# Side-chain swaps in a minibinder against ribosomal protein bL9

Target, bacterial large ribosomal subunit protein bL9: MEVLLRKDVDKLGKKGEIVKVKNGYGRNFLIPKGFAVLATKGNLKIFEEEKKIELRREEKKKKAAEELAKKIKKISVTIVRHAGEGDKLYGSVTNADIAEALNSEGFEVDKKDVLLEEPIKSLGVYSIQVKLHPEVTSEVKVWVVKEKEEE

Starting design, an 81-residue minibinder: SRLSRQIRLLQEFHRDLIASHKRLTRKLADGRRTGSLSGAELRGVEAEIRQVANMIEQAKEALPALKERRARERAAARLAQ

Modelled complex:
């Protein structure tokens, strides 16, 4: 029998592929478990409509991420740290710290989406990439400046 | 305000960068004149000067933007009254 895969199935195929399977395997496993449906014209049409809806949803998410990227590019965030002699930080600035600074500006950014390979250990200015969508990455300017001396 | 503190902190950092640039420029000139720095050391100092100069220019751009943002927030607060 031919079935339309509703999910990726190891060693059989990917979601949306039509595969030929033994009747028992289709009727007693794939279809009842929700991994597949019969490859009928009706089921193919339903799948294509669902695919169109999902594509429109993903395009909307991507467009929203692109608008957010423009806003993030226009701002800078300032992180204040204690510094030792010279420009060396007493601690460091992590992706969590940058995410928190962005979130205090009204953005919603997870620390895992702040692309920082190594914690920042010196005063300075840094251009840090922020992943907003699989296809959309922005940059935020991060100023790491010294805590005021009156402490 | 929060923006006023950010502006003050960045102005202080900008002044520190200018002082660092002057110190590094003197170090480079003295190292060339006296021969006290190797070729690799001179290139290292030159790289530091470029980094500091770039940060100085970025601070010069960032300060007006922060001041403009503060002005917009103050204007918005007046309209909300």
């Amino acid at each position: 029998m031919e079935v339309l895969l509703r999910k990726d199935v190891d060693k059989l195929g990917k979601k949306g592929e039509i595969v030929k399977v033994k009747n028992g395997y289709g009727r007693n496993f794939l279809i009842p478990k929700g991994f597949a449906v019969l490859a009928t014209k009706g089921n193919l049409k339903i799948f294509e409509e669902e695919k169109k809806i999902e594509l429109r949803r993903e395009e909307k998410k991507k467009k929203a991420a692109e608008e957010l990227a423009k806003k993030i590019k226009k701002i800078s965030v300032t992180i204040v740290r204690h510094a030792g002699e010279g420009d060396k930080l007493y601690g460091s600035v992590t992706n969590a710290d940058i995410a928190e600074a962005l979130n205090s500006e009204g953005f919603e950014v997870d620390k895992k989406d702040v692309l920082l390979e190594e914690p920042i250990k010196s005063l300075g200015v840094y251009s840090i990439q922020v992943k907003l969508h699989p296809e959309v990455t922005s940059e935020v300017k991060v100023w790491v400046v010294k805590e005021k001396e009156e402490e | 305000s929060r923006l006023s503190r950010q502006i003050r902190l960045l102005q202080e950092f900008h002044r520190d960068l200018i002082a660092s640039h002057k110190r590094l420029t003197r170090k480079l000139a003295d190292g060339r004149r006296t021969g006290s720095l190797s070729g690799a050391e001179l290139r290292g100092v030159e790289a530091e000067i470029r980094q500091v100069a770039n940060m100085i220019e970025q601070a010069k751009e960032a300060l007006p933007a922060l001041k403009e943002r503060r002005a917009r927030e103050r204007a918005a607060a007046r309209l909300a009254q």

The site on bL9 consisted mostly of strands and their adjoining loops. Target residues V80, L123, G124, V125, W143 and V145 formed a largely nonpolar surface, accompanied by polar S76 and T78 and by charged residues including E105, K141, E147, K148 and E149. The binder met this site with two helices. Helix 1 presented R2, Q6, L9, L10, E12 and F13, and helix 2 presented M55, Q58, A59, A62 and R69.

Each trial applied one or two swaps to the running best, initially the starting design. All structures and effects on binding described here were computed, not measured.

## Trial 1: F13L and A62V

F13L replaced a helix 1 ring that lay against target L123, G124, W143 and V145, while A62V enlarged a helix 2 residue resting on target W143. With both swaps in place, the binder was predicted to underperform the running best.

The variant could not be placed reliably on the target. Lost ring packing or crowding at target W143 could have been responsible, but the pairing left the cause open.

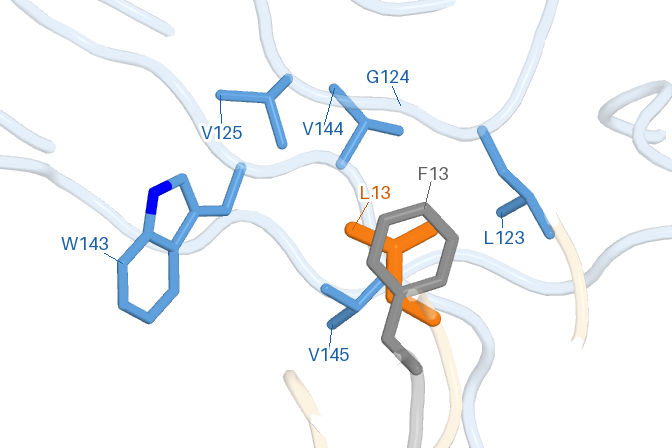
F13L is shown with the old side chain in gray, the new one in orange, and target residues including L123, G124, W143 and V145 in blue. Dashes in these pictures mark polar contacts in a single prediction; only those that persist from model to model count as bonds in the text.

## Trial 2: L9I and R26A

Both swaps fell in helix 1, where L9 touched target V80 and V145 and R26 made no lasting contact with bL9. Together, L9I and R26A reduced predicted affinity for the target.

Binder I9 still reached the same valines, so the contacts did not explain the loss. Isoleucine's branching near the backbone may have suited the helix less well, though an indirect effect of R26A was also possible.

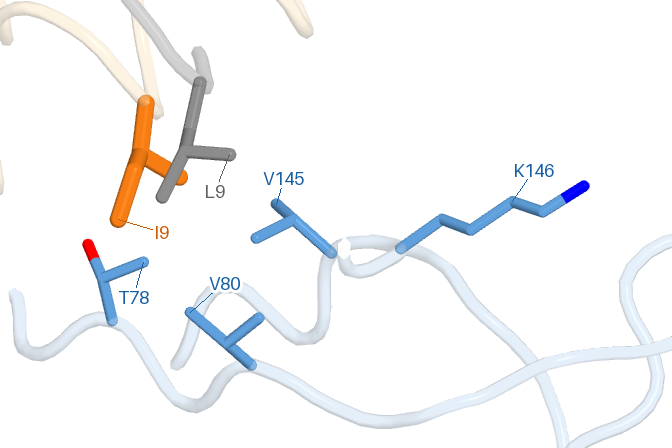
L9I is shown beside target T78, V80, V145 and K146.

## Trial 3: Q58W

Q58W replaced a helix 2 glutamine that lay against target V125 and W143 and hydrogen-bonded to target K141. Of the running best and the Q58W variant, the better predicted binder was the running best, by a wide margin.

No dependable bound structure emerged. Tryptophan lacks the amide oxygen with which glutamine accepts a hydrogen bond from lysine, and its bulk may also have been hard to accommodate.

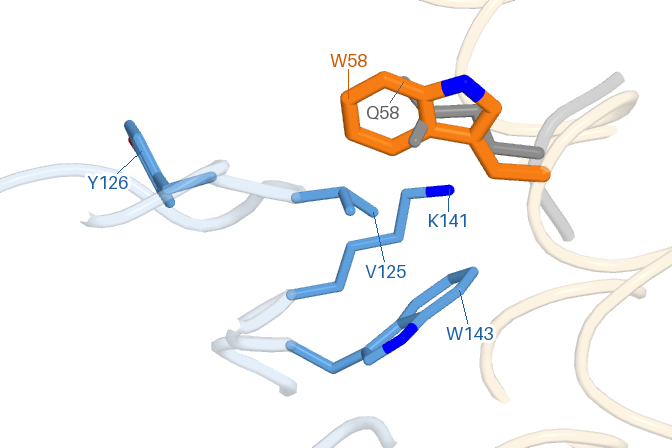
Q58W is shown with target V125, Y126, K141 and W143.

## Trial 4: Q6L and L9Q

These swaps exchanged a polar and a nonpolar residue along helix 1, where Q6 rested on target T78 and L9 on target V80 and V145. In the prediction, the pair left the binder holding the target far less tightly.

The variant's position on bL9 was uncertain. The exchange plausibly mismatched both surfaces, putting leucine beside a threonine hydroxyl and an amide against the valines, but neither swap was tested alone.

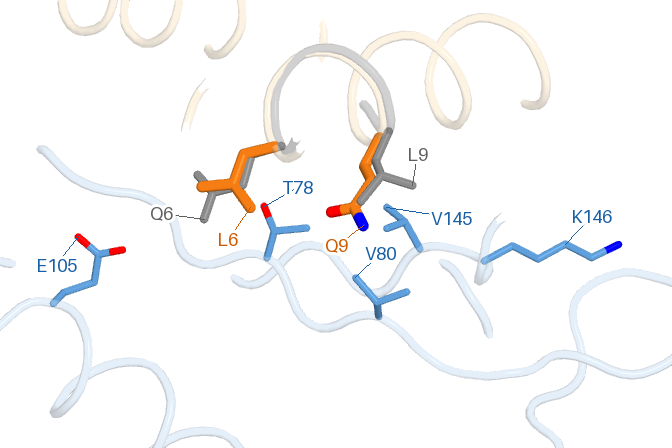
Q6L and L9Q are shown near target T78, V80 and V145, with the variant laid onto the earlier design's pose.

## Trial 5: R2E and L66I

R2E reversed the charge of a helix 1 residue that formed a salt bridge with target E105. L66I reshaped a helix 2 residue that only grazed target S76. The combination appeared strongly detrimental to computed binding.

The complex was too uncertain for new contacts to be assigned. Repulsion between binder E2 and target E105 was a reasonable explanation, although L66I may have contributed.

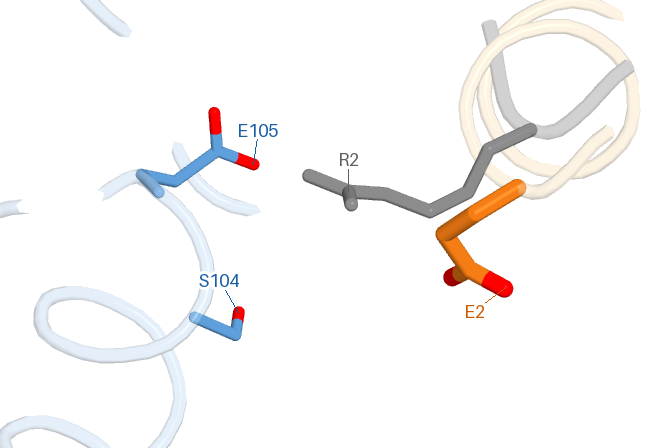
R2E is shown next to target S104 and E105.

## Trial 6: F13V and A62N

F13V shortened the side chain that spanned target L123, G124, W143 and V145, and A62N put an amide where a methyl group had met target W143. With these swaps in place, the binder was predicted to fall far short of the running best.

No clear binding arrangement was found. Valine probably covered too little of the nonpolar patch, and asparagine may have been too large or too polar for its position. Either could account for the result.

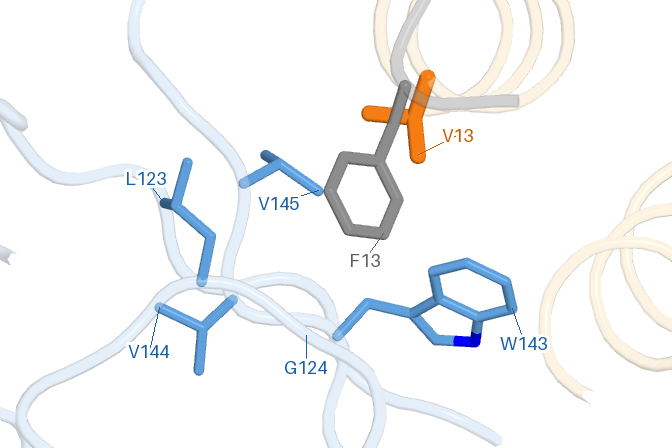
F13V is shown against target L123, G124, W143 and V145.

## Trial 7: R5F

R5F placed an aromatic ring on helix 1, where arginine had made only glancing contact with target V80 and E147. The swap sharply reduced modelled affinity for the target.

The variant had no well-defined placement, and the light original contacts did not explain so large a loss. The arginine's positive charge may have mattered near acidic target E147 even without close packing.

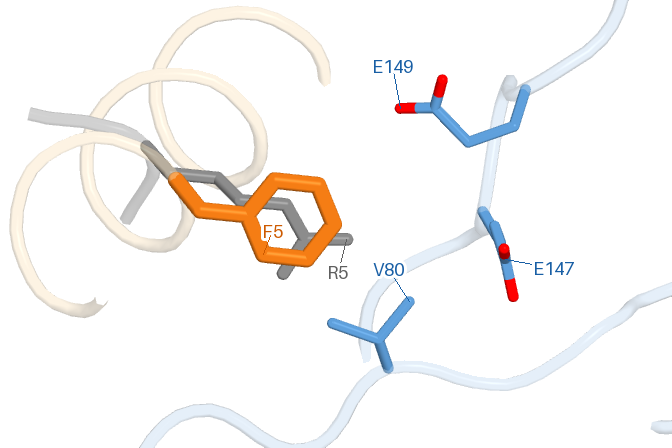
R5F is shown with target V80, E147 and E149.

## Trial 8: F13K and R69Y

F13K introduced a charge where the ring had covered target L123, G124, W143 and V145. R69Y replaced a helix 2 arginine that was salt-bridged to target E105. Between this variant and the running best, the predictions heavily favored the running best.

A bound structure could not be established. Burying lysine against nonpolar groups is generally costly, and tyrosine cannot form a salt bridge, so both swaps were plausible causes.

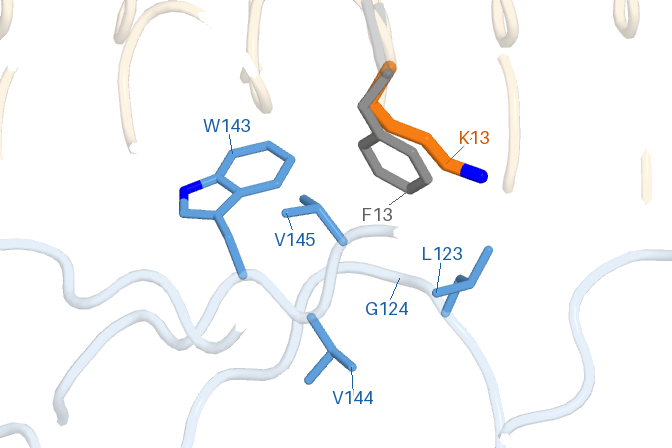
F13K is shown near target L123, G124, W143 and V145, with the variant superimposed on the earlier design's pose.

## Trial 9: E12N

E12N substituted a neutral amide for a helix 1 glutamate that sat near target E149, another acidic residue. The swap was predicted to leave the binder gripping the target more tightly, and the variant became the running best.

Binder N12 merely brushed target K148. With so little new contact, the gain probably came from relieving repulsion between negative charges. E12N was carried forward.

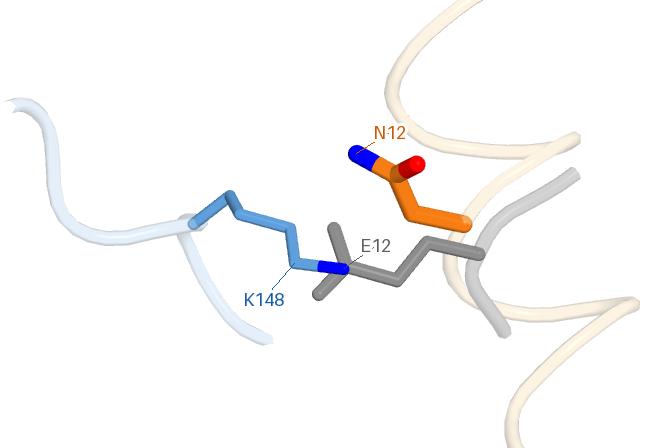
E12N is shown beside target K148.

## Trial 10: R2Q and Q58R

R2Q altered a residue that had no persistent target contact in the new running best. Q58R replaced the glutamine that still touched target V125 and W143 and hydrogen-bonded to target K141. The pair appeared highly detrimental to predicted binding.

The variant's contacts could not be determined reliably. Arginine at binder position 58 would exchange a hydrogen-bond acceptor for a larger, positive group beside target K141. That was a likely cause, although the charge removed by R2Q could also have mattered.

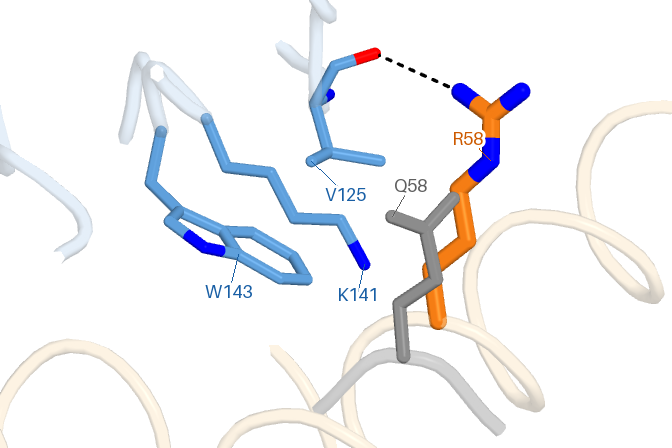
Q58R is shown with target V125, K141 and W143.

## Trial 11: A59I

A59I enlarged a helix 2 alanine that sat against target W143. With A59I in place, the binder was expected to underperform the running best.

Binder I59 still touched target W143, and binder Q6 gained hydrogen bonds to target T78 and the backbone of target S76. However, binder A62 lost its contact with target W143. The larger side chain may have propped helix 2 away from the ring, at a cost the new bonds did not repay.

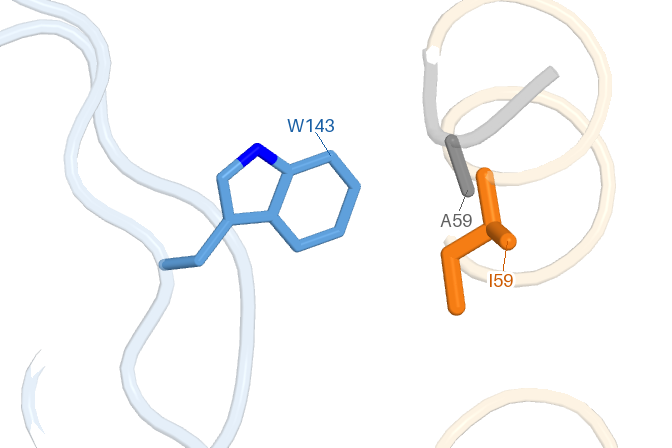
A59I is shown against target W143.

## Trial 12: N12T and A62L

N12T changed the residue that lightly touched target K148, and A62L added bulk where alanine met target W143. The two swaps greatly reduced computed affinity for the target.

No trustworthy model of the complex resulted. Leucine may have overfilled the space beside the target's tryptophan, but its effect could not be separated from that of N12T.

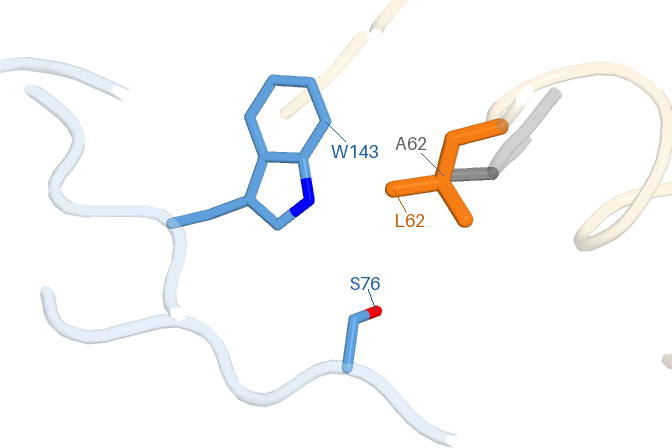
A62L is shown with target S76 and W143.

## Trial 13: L63I and L66V

L63I and L66V replaced two helix 2 leucines, neither of which consistently touched the target in the running best. Of the two designs, the better predicted binder was the variant, which became the running best.

Binder I63 remained out of contact, and V66 just reached target S76. On helix 1, Q6 gained hydrogen bonds to target T78 and to the side chain and backbone of target S76. The benefit therefore seemed indirect, perhaps arising from a shift in how the helices sat. Neither swap could be credited alone, and both were carried forward with E12N.

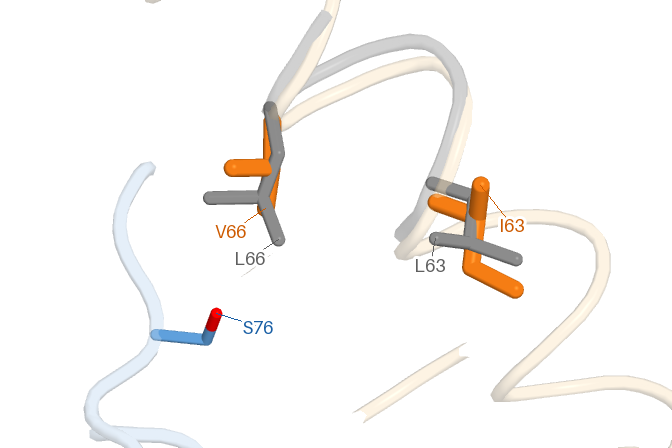
L66V and L63I are shown with target S76.

## Trial 14: A62W

A62W put a large aromatic side chain in place of the helix 2 methyl group that touched target W143. According to the prediction, it left the binder holding the target much less tightly.

The variant did not settle into a clear position on bL9. Although tryptophan rings can stack, this single swap suggested that the helix approached target W143 too closely to admit another ring.

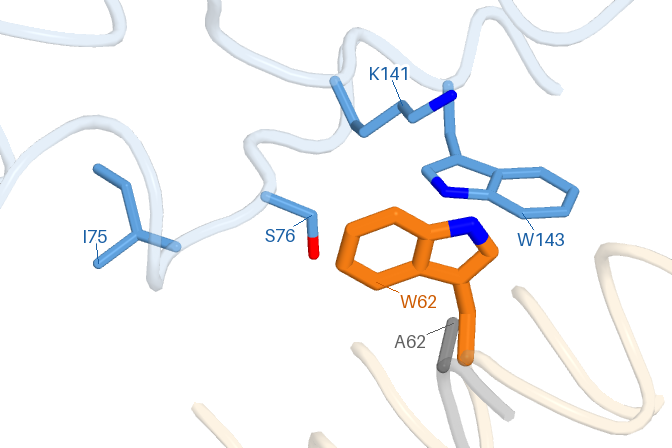
A62W is shown among target I75, S76, K141 and W143.

## Trial 15: F13M

F13M substituted a flexible nonpolar chain for the ring lying on target L123, G124, W143 and V145. The swap appeared severely detrimental to modelled binding.

Binder M13 touched all the same residues, so the loss was not explained by a change of partners. The patch probably favored the broad, rigid face of phenylalanine, which methionine could not reproduce despite being hydrophobic.

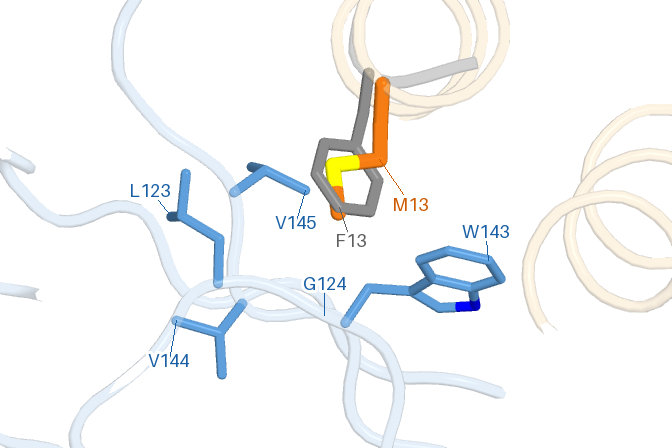
F13M is shown against target L123, G124, W143 and V145.

## Trial 16: A62R

A62R introduced a long, charged side chain at the alanine adjoining target W143. With A62R in place, the binder was predicted to perform far below the running best.

Binder R62 lay against target S76 and W143 and hydrogen-bonded to target T78 and the backbone of target S76. Meanwhile, binder Q6 lost its bonds to target S76, and binder L9 lost contact with target T78. The arginine seemed to make room for itself at the expense of helix 1, consistent with the poor showing of every variant that enlarged position 62.

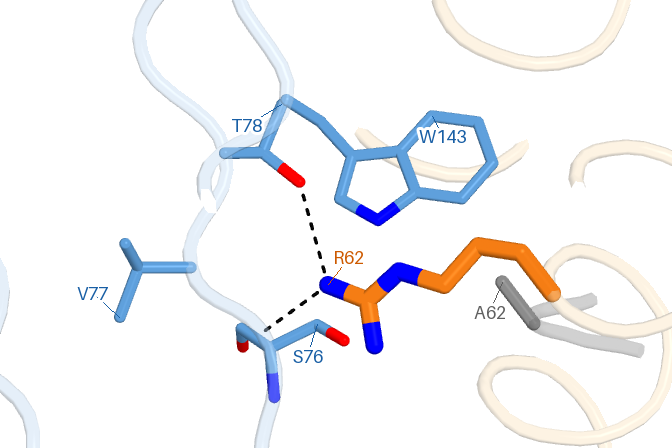
A62R is shown with target S76, V77, T78 and W143.

## Trial 17: R2E and R5V

R2E and R5V replaced helix 1 arginines that, in the running best, formed salt bridges with target E105 and E147, respectively. The swaps reduced predicted affinity for the target.

Neither new residue kept a stable contact with bL9, and binder Q6 lost its hydrogen bonds to target S76. Weaker charge complementarity probably loosened this end of the helix, though each swap's share was unknown.

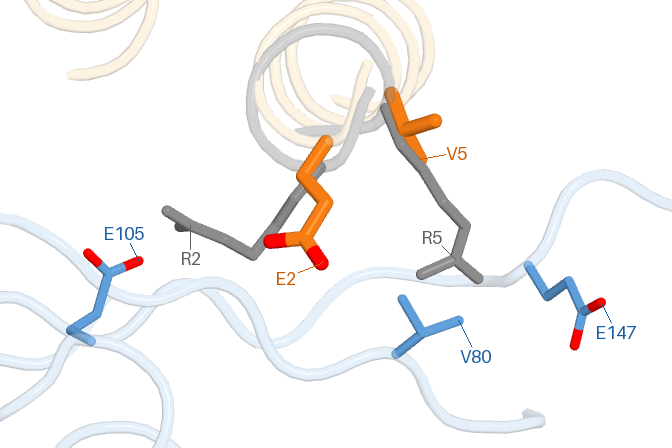
R5V and R2E are shown with target V80, E105 and E147.

## The final design

The best design overall came from trial 13 and carried E12N, L63I and L66V. Its predicted binding was far better than that of the starting design, and its interface was modelled with confidence.

Final sequence: SRLSRQIRLLQNFHRDLIASHKRLTRKLADGRRTGSLSGAELRGVEAEIRQVANMIEQAKEAIPAVKERRARERAAARLAQ

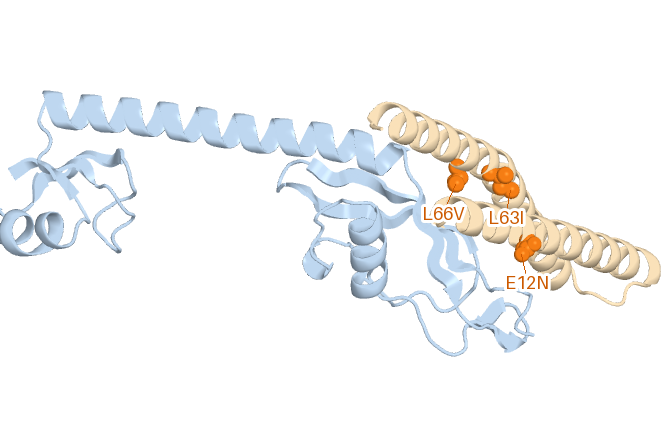
The whole final complex is shown with the target in pale blue, the binder in pale orange, and the side chains changed by E12N, L63I and L66V as orange spheres.

## What bL9 wants from a binder

The predictions favored a close fit around target W143, which was contacted by binder L10, F13, Q58, A59 and A62. Position 13 did best with phenylalanine, and even methionine was a poor substitute. Positions 59 and 62 did best with alanine, and position 58 with a glutamine able to pack while hydrogen-bonding to target K141. Binder L9 extended the nonpolar contact to target V80 and V145, and binder M55 covered target G124 and V125, although M55 and L10 were never varied.

Around this core, the favored design had a glutamine at position 6 bonding to target S76 and T78. Binder R2 and R69 paired with target E105, binder R5 with target E147, and binder D16 with target K148. Neutral asparagine was preferred to glutamate at position 12, and isoleucine and valine at positions 63 and 66 were jointly preferred to leucines.

The predictions argued against removing the ring at binder position 13, adding bulk at positions 58, 59 or 62, giving up the arginines that faced acidic target residues, or placing negative charge beside those residues. Added hydrogen bonds accompanied better predicted binding only when the side chains around target W143 were left as they were.